The target was a restriction endonuclease type IV Mrr domain-containing protein from Delftia.

Target sequence: MDERSADRFATSLVALSLIRAGFEVRESVRFGSNVIDILANRLEDDGSETIFGVECKWVRLLNNLHRENYFAQASALTLNSFPIEVAVVIGDGAQIRVTPALQKHMVFDASEITVEPL

Starting minibinder sequence: MKLTAKEAIDELERLVNSPDFDPDDLAFVAKDFNDALRFEIENSKSSKKDKEEVEYLLRLILFAVEFARESDEGEEYYRSLIKILLEDYRKVLA

Co-folded model of the target and the binder:
């Protein structure tokens, strides 16, 4: 499995989870000189809008250096308009690690997939 | 000869549930499934949201089939994932 295919698998898995949670999802959204893997938005019952970006990564194994780099990436990419979250799909895809704010939006998963904080 | 969407789903389900699960046979059928499903989606009267869900389900099935071929360690995980995705496909597009 090449790295680009694994990242596209990761993006698709996260996008499906967000669609099932009621989000509208767009892939490969350009903003300035950056491209974000997913832009998600949902109109809440109280009339407010939840909007965030997601950077999706695949790794064979998650280590502490990866975690530090992914938190730094999320912080560096945060736009004035919406936060940027990170989702990391590990190995065969049975485990997904996410920035804390994203976890609450991905509580629902497929029966064989667990979502935990980075 | 290419399969209809129904024939492809039926055959994928048969193969994934077979005791002698063979990812190569699954990959061969999944090519026809992809073509047939794309035609069905393009001509479907399903809602935009249902079409988007089905498109992601198809994409995930295709990735999972290829990963099952390429990764001996993950074969049973991808088999289980494909079963779930096919069940969901039937529910959304039925």
């Amino acid at each position: 499995m090449d790295e680009r295919s694994a990242d596209r698998f990761a993006t698709s898995l996260v996008a499906l989870s967000l669609i099932r949670a009621g989000f509208e999802v767009r892939e490969s959204v350009r903003f300035g000189s950056n491209v974000i893997d997913i832009l998600a938005n949902r109109l809440e019952d109280d009339g407010s809008e939840t909007i965030f970006g997601v950077e999706c990564k695949w790794v064979r194994l998650l280590n502490n250096l990866h975690r530090e780099n992914y938190f730094a990436q999320a912080s560096a990419l945060t736009l004035n308009s919406f936060p940027i979250e990170v989702a990391v799909v590990i190995g065969d895809g049975a485990q997904i690690r996410v920035t804390p704010a994203l976890q609450k939006h991905m509580v629902f998963d497929a029966s064989e997939i667990t979502v935990e904080p980075l | 000869m290419k399969l209809t969407a129904k024939e492809a789903i039926d055959e994928l389900e048969r193969l994934v549930n077979s005791p002698d699960f063979d990812p190569d046979d699954l990959a061969f059928v999944a090519k026809d499934f992809n073509d047939a499903l794309r035609f069905e989606i393009e001509n479907s009267k399903s809602s935009k949201k249902d079409k988007e869900e089905v498109e992601y389900l198809l994409r995930l099935i295709l990735f999972a089939v290829e990963f099952a071929r390429e990764s001996d360690e993950g074969e049973e995980y991808y088999r289980s994932l494909i079963k779930i995705l096919l069940e969901d496909y039937r529910k959304v597009l039925a």

All structures and binding effects described here came from computation rather than measurement.

In trial 1, the mutation L60->F in binder helix 3 was predicted to be strongly deleterious relative to the starting sequence, which served as the working design. The leucine had nestled among target F9, S12, L13 and L16, a largely nonpolar helical face. With phenylalanine, the binder could not be placed reliably. Since both side chains are hydrophobic, the size or rigidity of the ring was the likely problem, and L60 was retained.

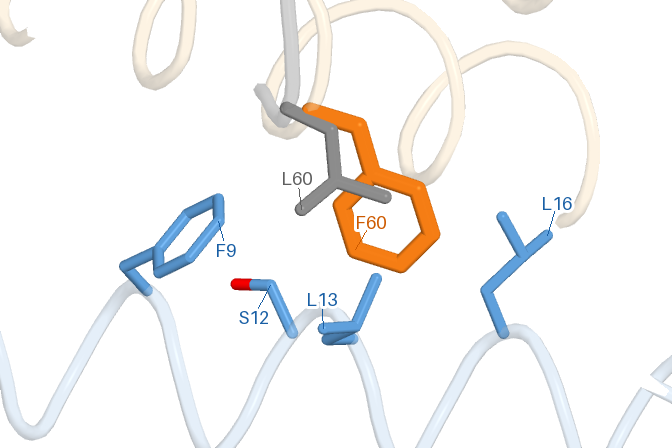
L60->F, overlaid on the earlier pose, with the old side chain in gray, the new one in orange and target F9, S12, L13 and L16 in blue. These views use one predicted model apiece and draw its polar contacts as dashes; the description keeps to bonds found in a majority of the models.

Trial 2 introduced L57->Y, one turn earlier in the same helix, and was computed to be highly unfavorable. Binder L57 had made a leucine-to-leucine contact with target L16. The variant yielded no trustworthy complex, possibly because a bulky ring with a polar tip could not fit in the same space. It was discarded.

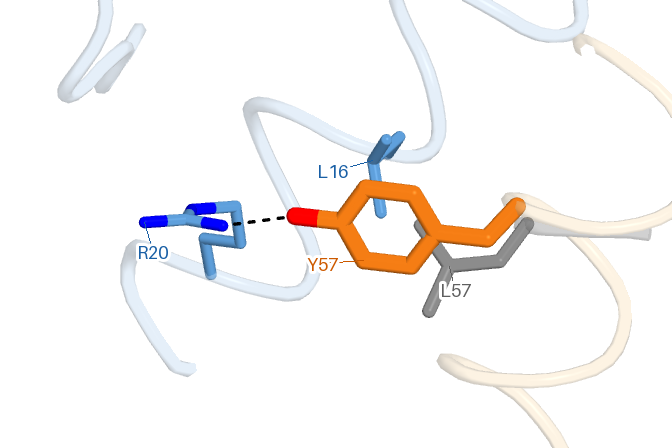
L57->Y beside target L16 and R20.

Trial 3 combined L60->E and F63->N, a pair expected to hurt binding severely. Binder F63 had rested against target S5, R8 and F9, sharing the F9 ring with L60. No dependable binding mode remained. Covering that ring with a carboxylate and an amide would plausibly cost hydration and sacrifice hydrophobic packing, although the two effects could not be separated. Neither mutation was kept.

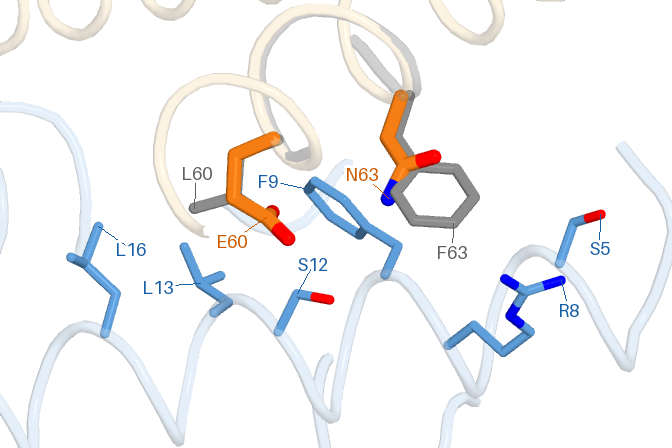
L60->E and F63->N, overlaid on the earlier pose, with target S5, R8, F9, S12, L13 and L16.

In trial 4, L57->F together with R59->H was predicted to be strongly deleterious. Binder R59 had formed a hydrogen bond to target S12 and a salt bridge with target E27, which the shorter, mostly uncharged histidine would struggle to reproduce. Position 57, next to target L16, again received an aromatic ring. Either change might explain why the variant's placement was uncertain, and both were dropped.

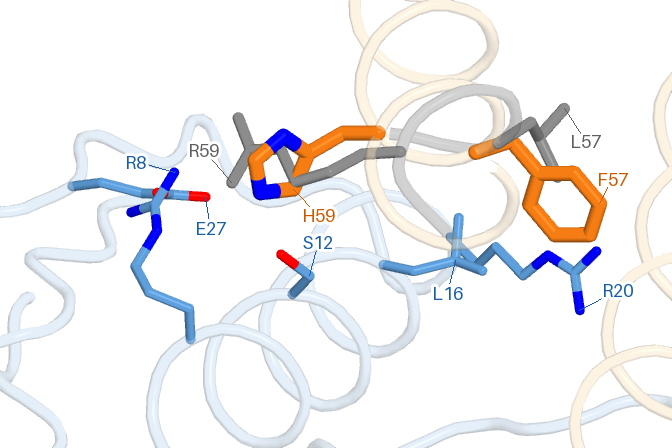
L57->F and R59->H with target R8, S12, L16, R20 and E27.

The mutation in trial 5, F67->I, was computed to be very unfavorable. Near the end of binder helix 3, F67 had covered target M1, S5 and F9. Isoleucine is also nonpolar, but it is shorter and branched close to the backbone, so it probably lacked the reach and flat surface of the ring. No convincing complex emerged, and F67 stayed.

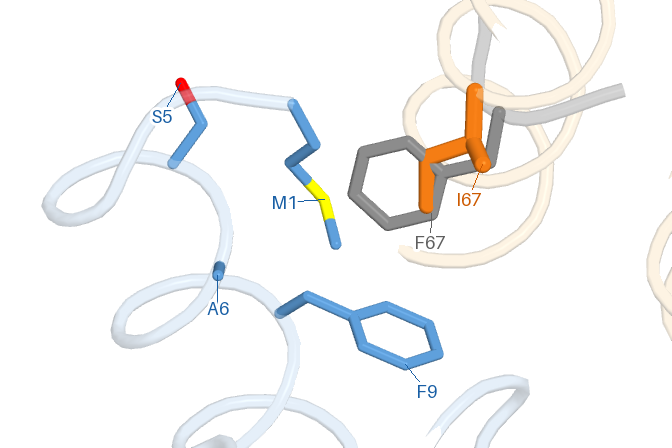
F67->I with target M1, S5, A6 and F9.

Trial 6 tested Y56->R, which was expected to hurt greatly. From helix 3, the tyrosine had lain across target S12, A15, L16, I19 and E27, and had hydrogen-bonded to E27. Arginine could in principle pair with that glutamate, but it was presumably a poor substitute over the nonpolar residues. The model could not dock the variant with confidence, and it was rejected.

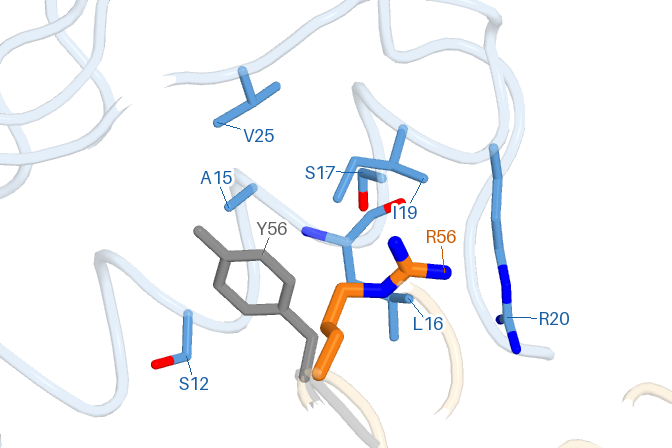
Y56->R, overlaid on the earlier pose, with target residues including S12, A15, L16 and I19.

In trial 7, Y78->N in binder helix 4 was predicted to be highly deleterious. Y78 had leaned on D92 in a target loop and formed a hydrogen bond to its backbone. Asparagine can also donate hydrogen bonds, but was probably too short to span the gap. The bound arrangement became unreliable, and the tyrosine was kept.

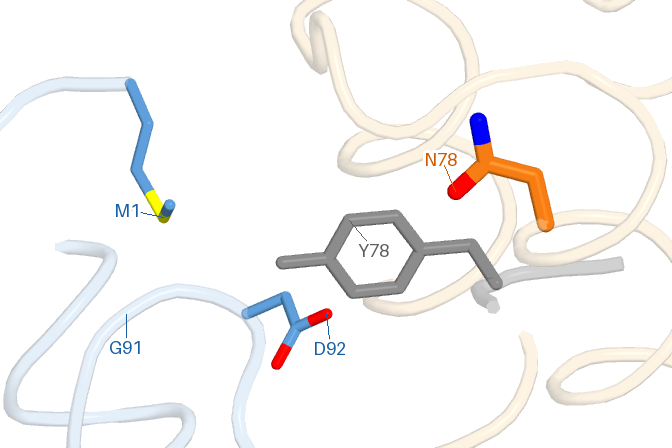
Y78->N, overlaid on the earlier pose, with target M1, G91 and D92.

Trial 8 made the mutation Y56->W and was computed to be strongly unfavorable. No well-defined complex was obtained, so an aromatic ring alone appeared insufficient here. The larger indole may have fitted poorly against target A15, L16 and I19, and it has no hydroxyl to offer target E27. The working design was unchanged.

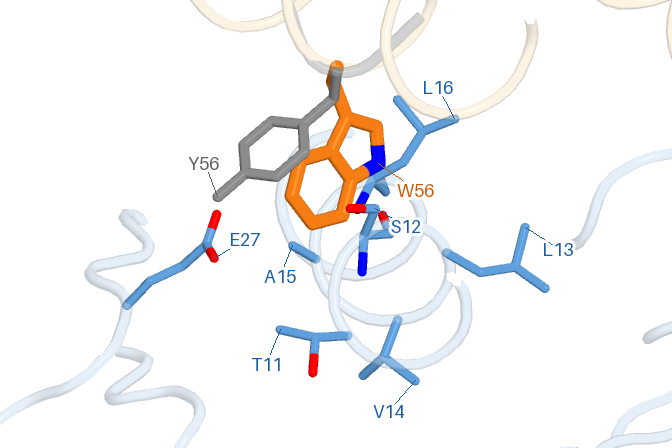
Y56->W, overlaid on the earlier pose, with target residues including S12, A15, L16 and E27.

Y78->P, in trial 9, was expected to hurt substantially. Proline made no lasting contact with the target, giving up both interactions with D92, and the neighboring binder Y77 lost its hydrogen bond to the backbone of target G93. New packing between binder E53 and target R20 did not compensate. As with asparagine, loss of the tyrosine's reach was a likely cause, and proline may also have distorted helix 4. The mutation was not adopted.

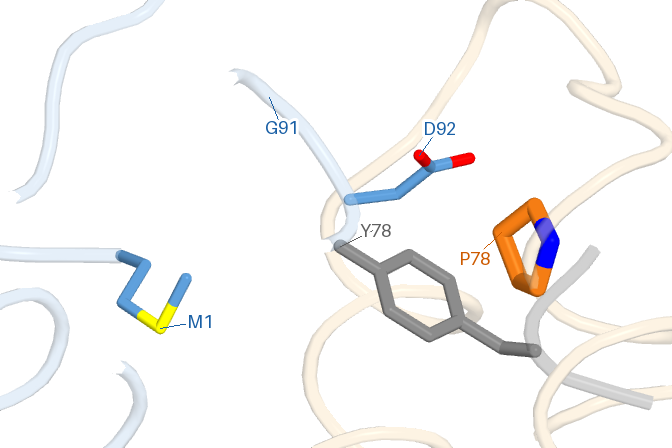
Y78->P with target M1, G91 and D92.

Trial 10 paired F63->L with D72->P and was predicted to be beneficial. The smaller L63 still touched target R8 and F9, though no longer S5, and binder S80 gained a hydrogen bond to target E112. Position 72 had no persistent target contact before or after. It lay at the start of helix 4, where proline is often well accommodated and can stiffen the backbone. The gain could have come from fit, rigidity or both, and the two mutations entered the working design together.

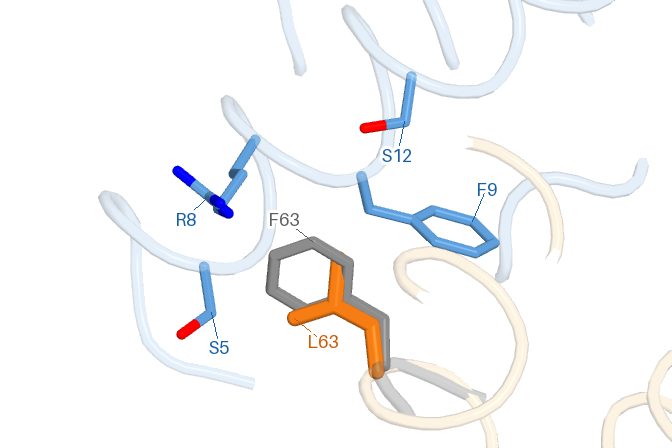
F63->L with target S5, R8, F9 and S12.

In trial 11, L63->W was computed to be very unfavorable against this new working design. Tryptophan contacted target S5 and F9 but lost R8, and the bond between binder S80 and target E112 disappeared. The large ring may have nudged the binder out of its preferred seating, suggesting a size limit at this position. L63 was retained.

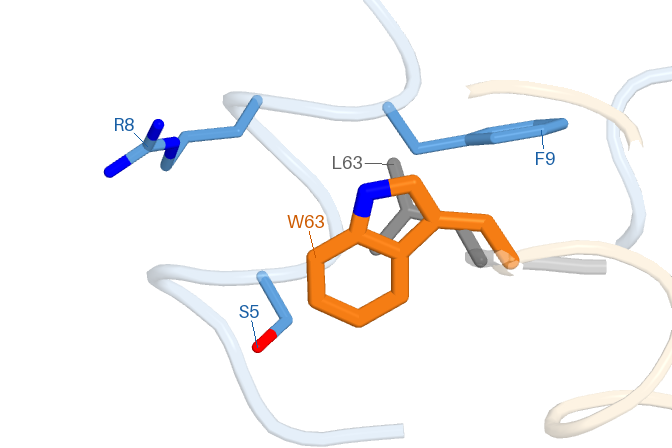
L63->W with target S5, R8 and F9.

Trial 12 introduced L57->N, which was predicted to be deleterious. Asparagine still touched target L16, but binder E53 no longer did. Binder S80 also lost its bond to target E112, while binder Y77 picked up a contact with target I113. A polar amide was presumably a poorer partner for L16. Taken with the aromatic variants, this pointed to a medium-sized aliphatic residue at position 57, and the leucine stayed.

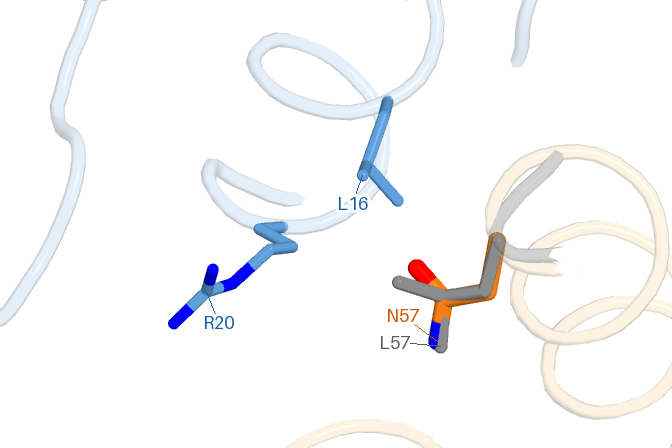
L57->N beside target L16 and R20.

The mutation Y56->F in trial 13 was expected to hurt severely. Phenylalanine preserved the packing against target S12, A15, L16, I19 and E27, but could not hydrogen-bond to E27. The bond from binder S80 to target E112 was also absent. Because only a hydroxyl had been removed, its interaction with the carboxylate appeared important, consistent with neither arginine nor tryptophan replacing tyrosine. Y56 was kept.

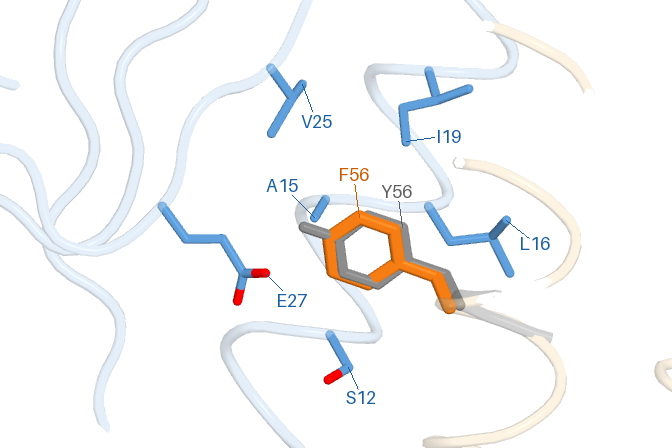
Y56->F with target S12, A15, L16, I19, V25 and E27.

In trial 14, E87->R in binder helix 4 was computed to be favorable. The glutamate had made no stable contact with the target, whereas arginine formed a salt bridge with D109 in a target loop. The long, positive side chain probably helped by adding this attraction, and perhaps by removing a negative charge near an acidic surface. R87 was carried forward in the working design.

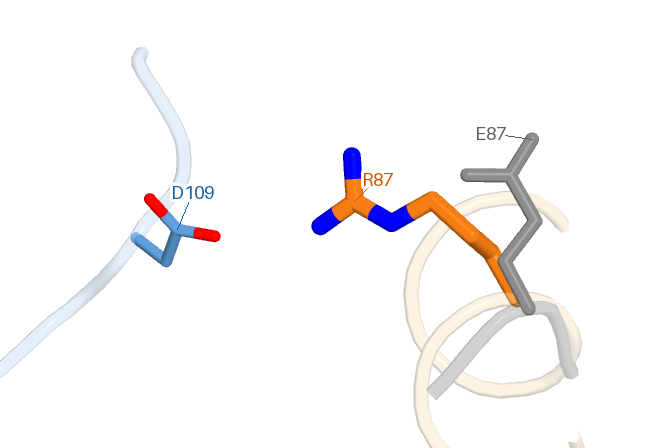
E87->R with target D109.

Trial 15 tested L37->Y in binder helix 2 and was predicted to be roughly neutral. Neither residue engaged the target consistently. Elsewhere, binder K49 lost both its packing against target I19 and its hydrogen bond to that residue's backbone, which suggested that these contacts contributed little. Without a clear gain, the mutation was left out.

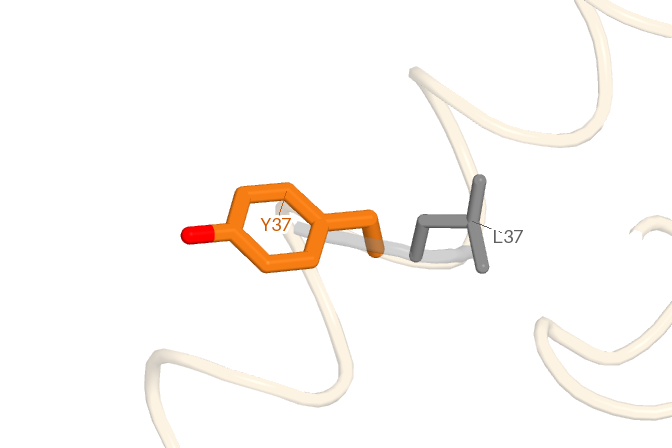
L37->Y, with no target residue near enough to be drawn.

G74->Y, introduced early in helix 4 in trial 16, was expected to hurt. Glycine had made no sustained target contact, and the new ring reached target D92. However, binder Y78 stopped packing against D92, and binder Y77 lost its hydrogen bond to the backbone of target G93. The added tyrosine seemed to compete with the two already holding this loop, so G74 remained.

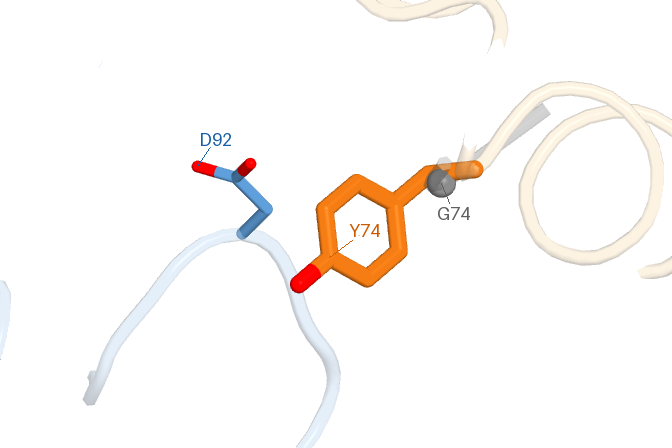
G74->Y with target D92.

In trial 17, E73->S was computed to make essentially no difference. Near the start of binder helix 4, neither glutamate nor serine made regular contact with the target, and the other interactions were unchanged. Charge and length apparently mattered little for this exchange, and the working design kept E73.

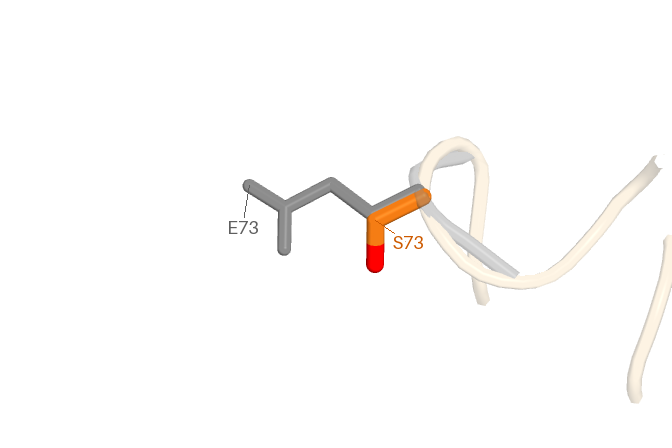
E73->S, with no target residue within drawing range.

Trial 18 combined E53->M in helix 3 with S71->D in the following loop, and was predicted to be strongly deleterious. Binder E53 had touched target L16 and formed a salt bridge with target R20. Methionine contacted target I19 instead, as did binder E52. Hydrogen bonds from binder K49 and Y78 to the target backbone, at I19 and D92 respectively, were lost. The missing salt bridge was a plausible cause, but position 71, despite having no steady target contact in either form, could have acted indirectly. Both mutations were rejected.

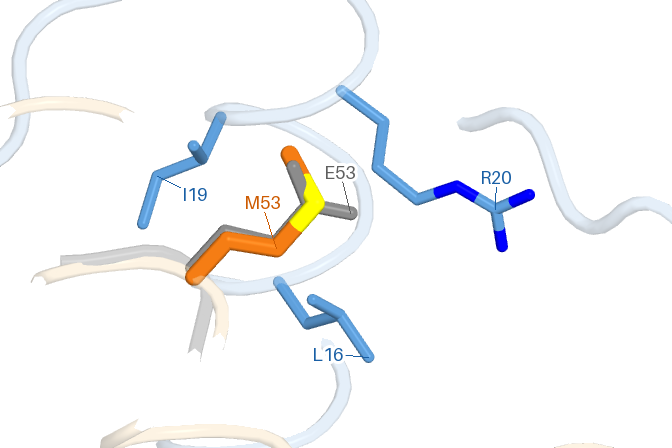
E53->M with target L16, I19 and R20.

The best design overall was the working design from trial 14, carrying F63->L, D72->P and E87->R. It was predicted to be far more favorable than the starting design, and its interface was modelled with confidence.

Final sequence: MKLTAKEAIDELERLVNSPDFDPDDLAFVAKDFNDALRFEIENSKSSKKDKEEVEYLLRLILLAVEFARESPEGEEYYRSLIKILLRDYRKVLA

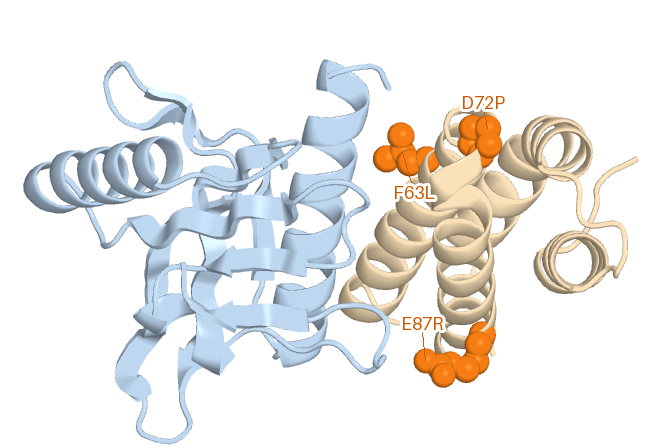
The whole final complex, with the target in pale blue, the binder in pale orange and the side chains that differ from the start as orange spheres.

Overall, the predictions favored a closely fitted nonpolar stripe on binder helix 3, laid against the target helix bearing F9, L13 and L16. This meant leucine at binder positions 57 and 60 and phenylalanine at 67. Leucine also suited position 63, although its benefit was seen only alongside P72. Tyrosine was preferred at 56 and 78, where it combined packing with a hydrogen bond, to target E27 and the backbone of target D92 respectively. Binder Y77 held the same loop as Y78 but was never varied.

Around this core, the favored design matched charges, pairing binder R87 with target D109, binder R59 with target E27, and binder E53 and D88 with target R20. Of these, only the contribution of R87 was tested in isolation. The predictions argued against bulky rings at binder positions 57, 60 and 74, tryptophan at 56 or 63, and polar residues within the nonpolar stripe. They also disfavored shortening the side chain at 67 or 78, and removing the hydroxyl of Y56.